Minibinder mutations against a MarR-type helix-turn-helix protein

The binder covers a patchwork of helices, loops and a little strand on an HTH marR-type domain-containing protein from Streptomycetaceae, a surface mixing charged and nonpolar side chains. The structures, and every verdict on whether binding rises, falls or holds, come from computation rather than measurement.

Target: MEEKLSNAPALVEGAVALPVIDRLLHVSRQAELRFGRTCSRFGLQAWEFDVLTTLRTQSPLHEMCPGTIADRLLVSNSTMTNRVNRLEKAGLVERRLSPENRRIVIVRLTDKGREVVDQVIAARKQTEREVLGRGLSEEESSQLSALLGKLDTALVSHDS

Starting binder, 91 residues: MTEKEKRLEEILNLMEVYTRRGRDFLVLVYEFIGKYNMTDEEYEKVYKRIEELIEKYKNSKFYDKLLGKRHEFKTHFEAWKKYQKEKEENQ

Folding the sequences together gives this model.
């Protein structure tokens, strides 16, 4: 028979402190909804923005191998292949083989893709200010970012 | 060891588990470059580590991705060095 009264006053009052992971998941969902609305005003789905901003911010040449994009965004290789196909059809990225090694496929922002993503990045900075600035100081936001980075690394390296 | 040296060693040690878990270790490398800059010697350590992983995993599903990551790292570092050289010449 489990004792269910250890935290009963907090549970009854609705002031339950959620575990860290539950809070992370709830905050992540809310952020995704806000960013999705931001992206839709520019005719983009969130996943389109994720791919374009990855290319825009991860290389001076705005290019990356599809497998690296997939790893970065935590999606399958087949999903990324489909996403790159759709973005290429829209004229936002282009694909080519490396002249040095034909096994290497390179995905690159077109001029149109760069122009589109820069507009959305500017709008996203405003959304990020709204999400963070309501409840966190600049110092608290910096501390949170550092803690999330530590957690991210730990989640990858847990079995090592 | 300095904090920079400790962080580089940590990154070198994480690259294999990132590979096995389908995660992008270049995120860690690019964060290192942004925070500390990277010397040619430090570049060679990371490049050599990628080549070790390529050899270790040459008969695996990771091989093509590792080839791509080596290409991206080399290309990124060359572009970053060109930017740094141009910045210094314009000061």

Residues belong to the binder unless marked as the target's. Each design mutates the running best, initially the starting binder, and only improvements carry forward.

The first design is K65R/K69Y, in helix 4. Both lysines form salt bridges with target D71, and K65 also touches target G67 and N77. With the running best as the baseline, predicted affinity rises, and both mutations stay. R65 adds a hydrogen bond to the backbone of target G67, while Y69 rests on target T68 and hydrogen-bonds to target D71. Either could help.

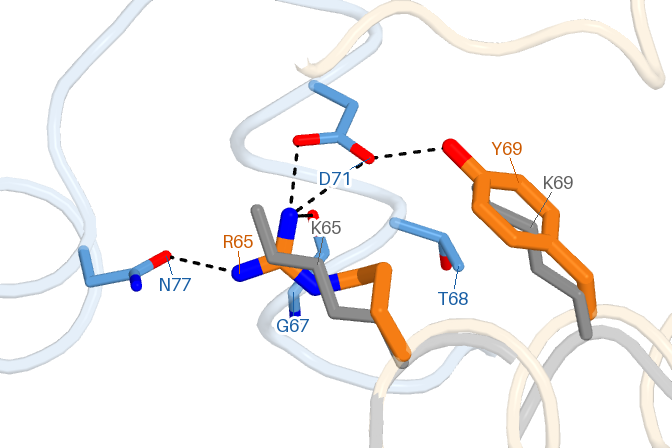
K65R/K69Y near target G67, T68, D71 and N77, with old side chains gray, new ones orange and target residues blue. Here and below, any dashes link polar atoms that lie close in one sampled model; a bond that most other predictions lack is treated as absent in the text.

In R21K/E72D, the original R21 of helix 1 touches target V156 and D159, and E72 of helix 4 touches target M64 and T68. The resulting binder is predicted to grip more firmly and becomes the running best. K21 loses a backbone hydrogen bond to target V156, but D72 gains one to target C65, suggesting that the shorter acid fits well.

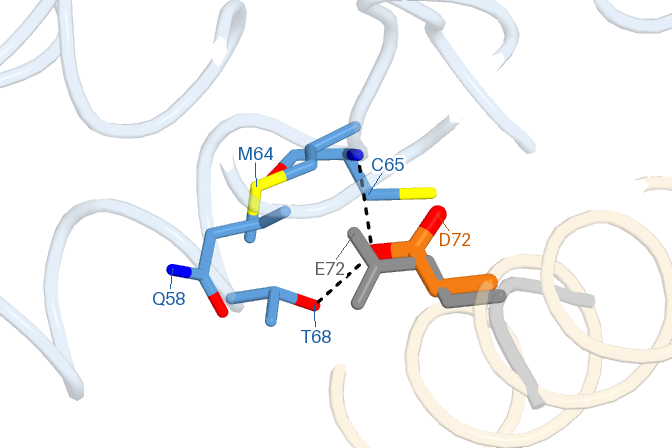
E72D with target Q58, M64, C65 and T68.

L14K/G22N/R65K changes a helix 1 leucine lying against target T153, a loop glycine grazing target D71, and the arginine paired with that aspartate. The variant gives a predicted affinity loss. K65 preserves the arginine's contacts, but K14 and N22 find no steady partner, and Y18 leaves target T153 and V156. Losing the leucine may loosen helix 1.

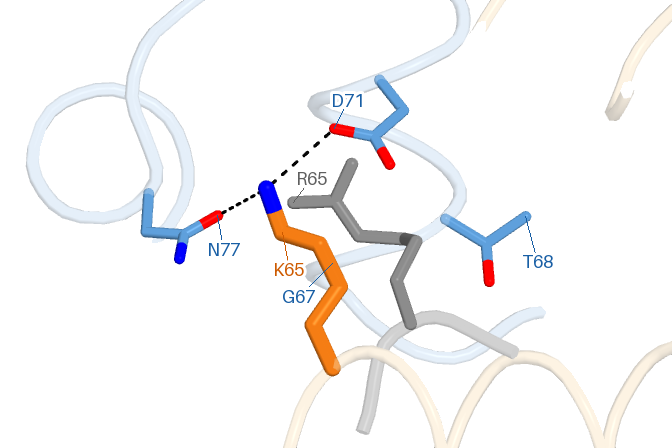
R65K with target G67, T68, D71 and N77.

R23I/A79K replaces loop residue R23, which lies on target L74 and V156 and pairs with target D152, and A79 of helix 4, which meets target P60 and L61. Predicted affinity falls far below baseline. Both replacements keep the nonpolar contacts, but the salt bridge disappears, as do hydrogen bonds from H76 to target S59 and E63. The lost charge or lysine's bulk could be responsible.

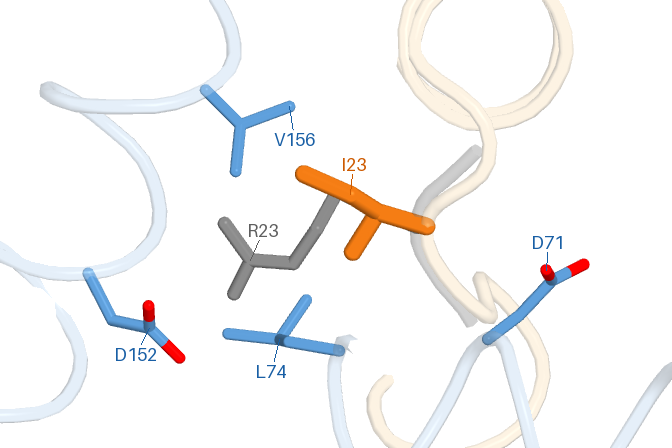
R23I with target D71, L74, D152 and V156.

D24E/R65Q alters two salt bridges, from loop residue D24 to target R72 and from R65 to target D71. This binder is expected to hold less firmly than the running best. E24 keeps its bridge, although V27 slips off target R72. Neutral Q65 retains only a hydrogen bond to target D71, a likely cost.

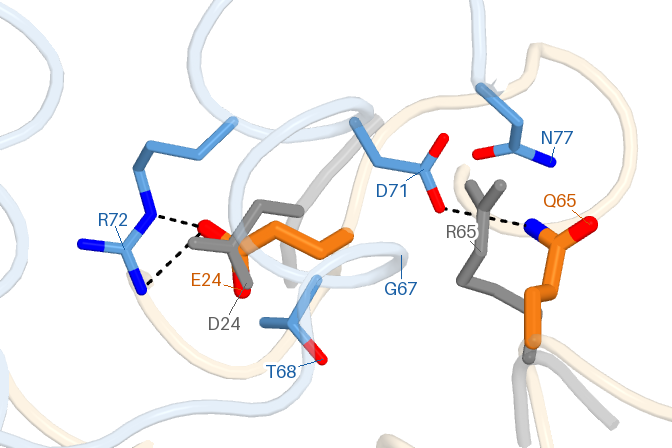
D24E/R65Q with target G67, T68, D71, R72 and N77.

K21R/R65Y/H76Y involves K21 beside target V156, R65 at target D71, and H76, which hydrogen-bonds to target Q58, S59 and E63 from helix 4. The predicted loss is large, and the binder cannot be placed reliably. Arginine at 21 was accommodated earlier, so the tyrosines are likelier causes: one removes a charge and the other may crowd a polar site.

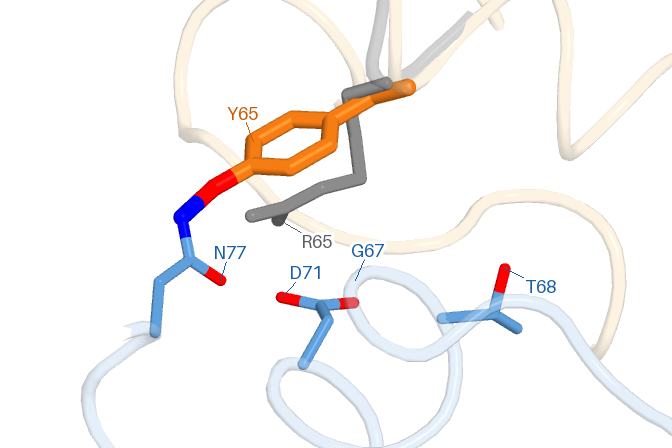
R65Y with target G67, T68, D71 and N77.

R65K/Y69K restores the starting lysines where R65 pairs with target D71 and Y69 touches target T68 and D71. Against the running best, predicted affinity rises, and the lysines carry forward. Both form salt bridges with target D71, plausibly suiting its negative charge. The opposite swap helped before R21K/E72D, so the preference may depend on context.

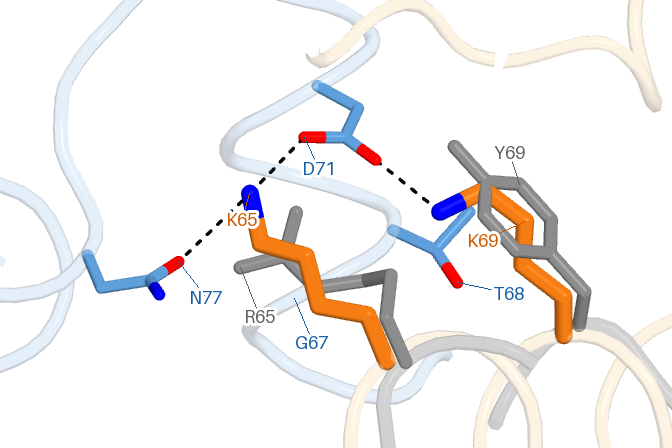
R65K/Y69K with target G67, T68, D71 and N77.

R23H/K65I/K69R changes the arginine on target L74 and V156 and both lysines at target D71. The modelled grip is weaker. H23 keeps its neighbours, and R69 keeps its bridge while hydrogen-bonding to target T68. I65 only brushes target D71 and N77, making the lost charge there the probable cause.

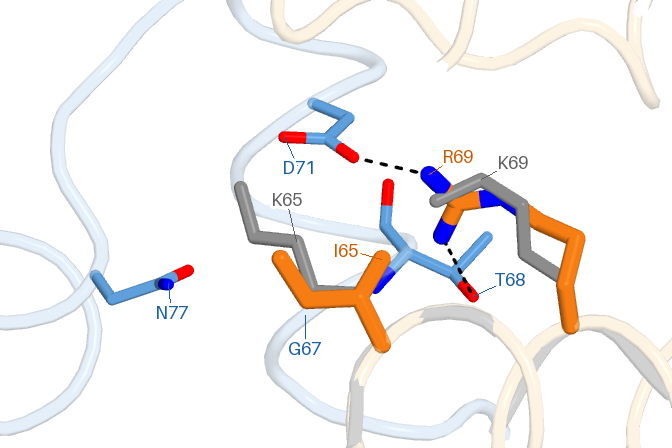
K69R and K65I with target G67, T68, D71 and N77.

D24T/K65Q neutralizes the partners of target R72 and D71, respectively. The variant shows a predicted drop in affinity. T24 still touches both target residues, while Q65 hardly reaches the aspartate. Neither can form a salt bridge, which probably explains the decline.

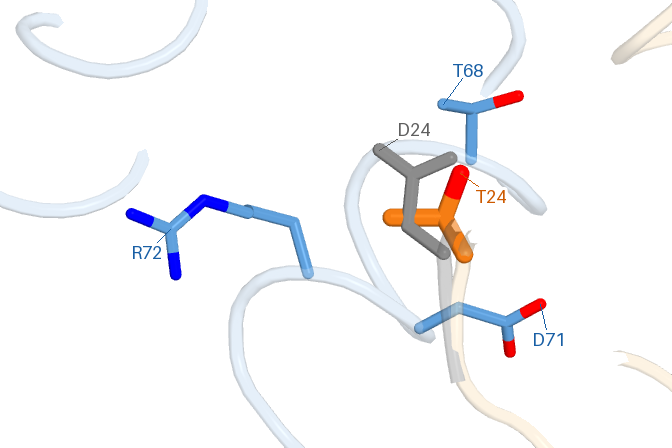
D24T with target T68, D71 and R72.

D24Y/K74Q replaces the aspartate paired with target R72 and a helix 4 lysine paired with target E100. Relative to the running best, predicted affinity falls sharply. Y24 spreads across target M64, T68, D71 and R72, and Q74 has no lasting contact. The broader packing apparently cannot make up for the missing charge pairs.

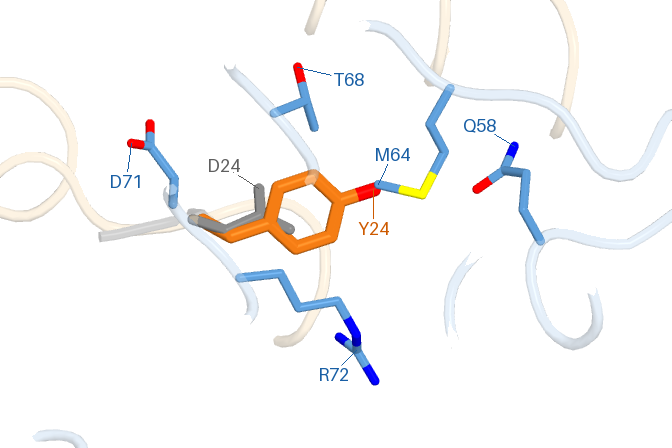
D24Y with target Q58, M64, T68, D71 and R72.

In Y18R/G22I, the original tyrosine of helix 1 hydrogen-bonds to target T153 and leans on target V156, while the glycine skims target D71. The binder is predicted to grip far less firmly, and its position is uncertain. Arginine may replace the ring poorly, or branched isoleucine may strain the loop.

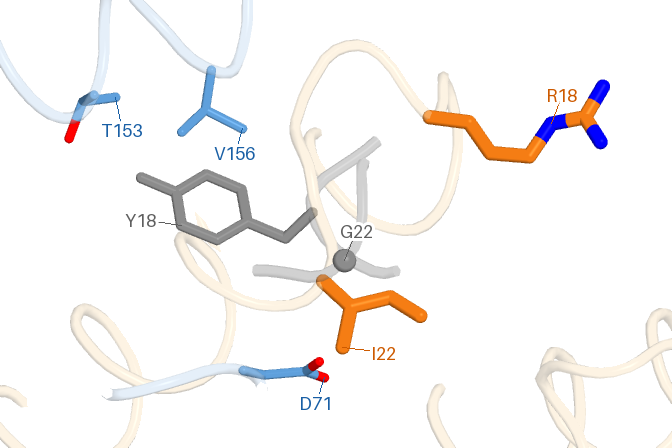
Y18R/G22I laid onto the earlier design's pose, with target D71, T153 and V156.

G22N/Y30K/E51D changes residues with little hold on the target: G22 skims target D71, Y30 in helix 2 grazes target Q58 and R72, and E51 in helix 3 has no steady partner. The variant brings a predicted gain, and all three mutations stay. Only K30 adds contacts, lying against target Q58 and hydrogen-bonding to the backbone of target T57. These may outweigh repulsion from nearby target R72, though K30 is not tested alone.

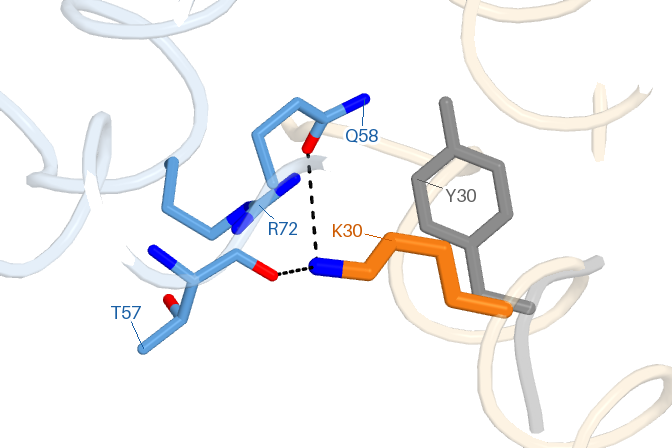
Y30K with target T57, Q58 and R72.

L14A/D72N alters the leucine against target T153 and the aspartate hydrogen-bonded to target C65 and T68. Predicted affinity ends up far below baseline. N72 keeps the aspartate's contacts, but A14 loses touch with the target and D24 loses its bridge to target R72. Removing the leucine is again suspect, although the lost charge at 72 may also matter.

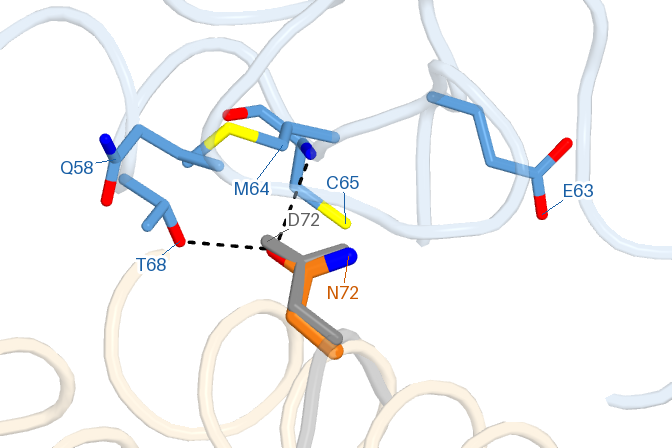
D72N with target Q58, E63, M64, C65 and T68.

K65A/L67V shortens two helix 4 residues, the lysine at target G67 and D71 and the leucine against target I104. The expected grip is less firm than that of the running best. V67 still meets the isoleucine, but A65 scarcely reaches the aspartate, consistent with a need for positive charge at 65.

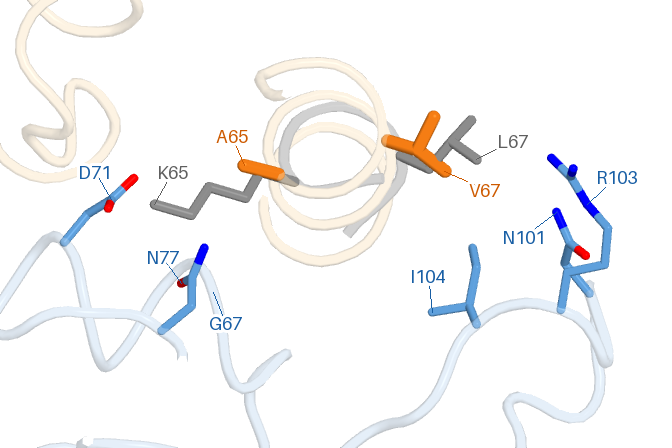
K65A/L67V with target G67, D71, N77, N101, R103 and I104.

G68V/D72L changes a helix 4 glycine lightly touching target C65 and T68, and the aspartate hydrogen-bonded to both. A large affinity loss is predicted, with no dependable placement of the binder. Leucine's side chain cannot make those bonds, and valine may not fit the glycine's space.

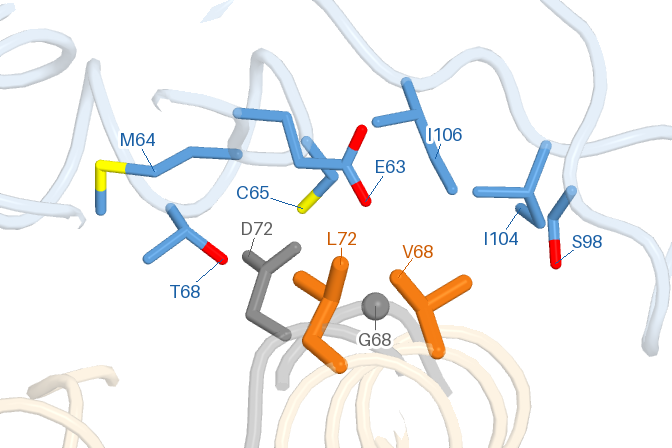
D72L and G68V with target E63, M64, C65, T68, S98, I104 and I106.

D24A/K30H/Y63D replaces the partner of target R72, the lysine at target T57 and Q58, and a helix 4 tyrosine against target R103. Predicted affinity drops steeply from baseline, and the binding arrangement is unresolved. Alanine cannot pair with target R72, but the other mutations may contribute too.

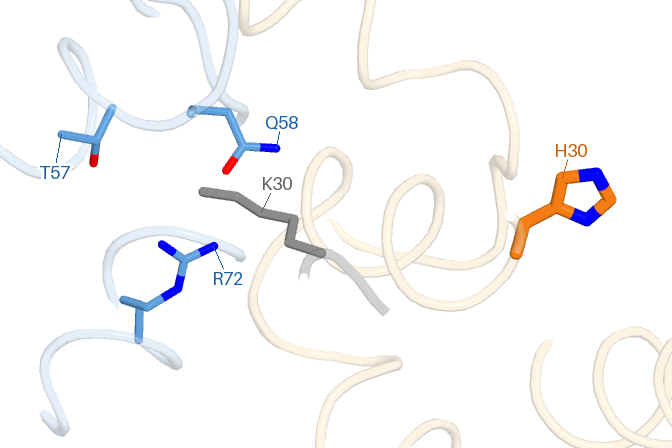
K30H laid onto the earlier design's pose, with target T57, Q58 and R72.

The best design overall carries R21K/G22N/Y30K/E51D/E72D. It is predicted to bind far better than the start, with a confidently modelled interface.

Final binder: MTEKEKRLEEILNLMEVYTRKNRDFLVLVKEFIGKYNMTDEEYEKVYKRIDELIEKYKNSKFYDKLLGKRHDFKTHFEAWKKYQKEKEENQ

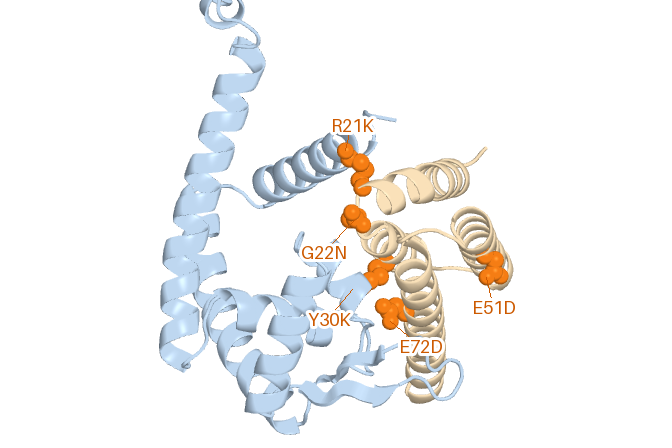
The final complex, with the target pale blue, the binder pale orange and side chains that differ from the start as orange spheres.

The predictions favor complementary charges around target D71 and R72: a positive side chain at 65, lysine at 69 in the final context, and aspartate at 24. They also favor aspartate at 72 for hydrogen bonds to target C65 and T68, histidine at 76 and lysine at 30 to bond with the target backbone at Q58 and T57, and L14, Y18 and R23 to cover target T153, V156 and L74.

Because mutations always come in groups, each preference is an inference. The changes to avoid, by these predictions, are removing the charge at 24 or 65, replacing L14 with alanine or lysine, putting leucine at 72, and adding bulk at 68, 76 or 79.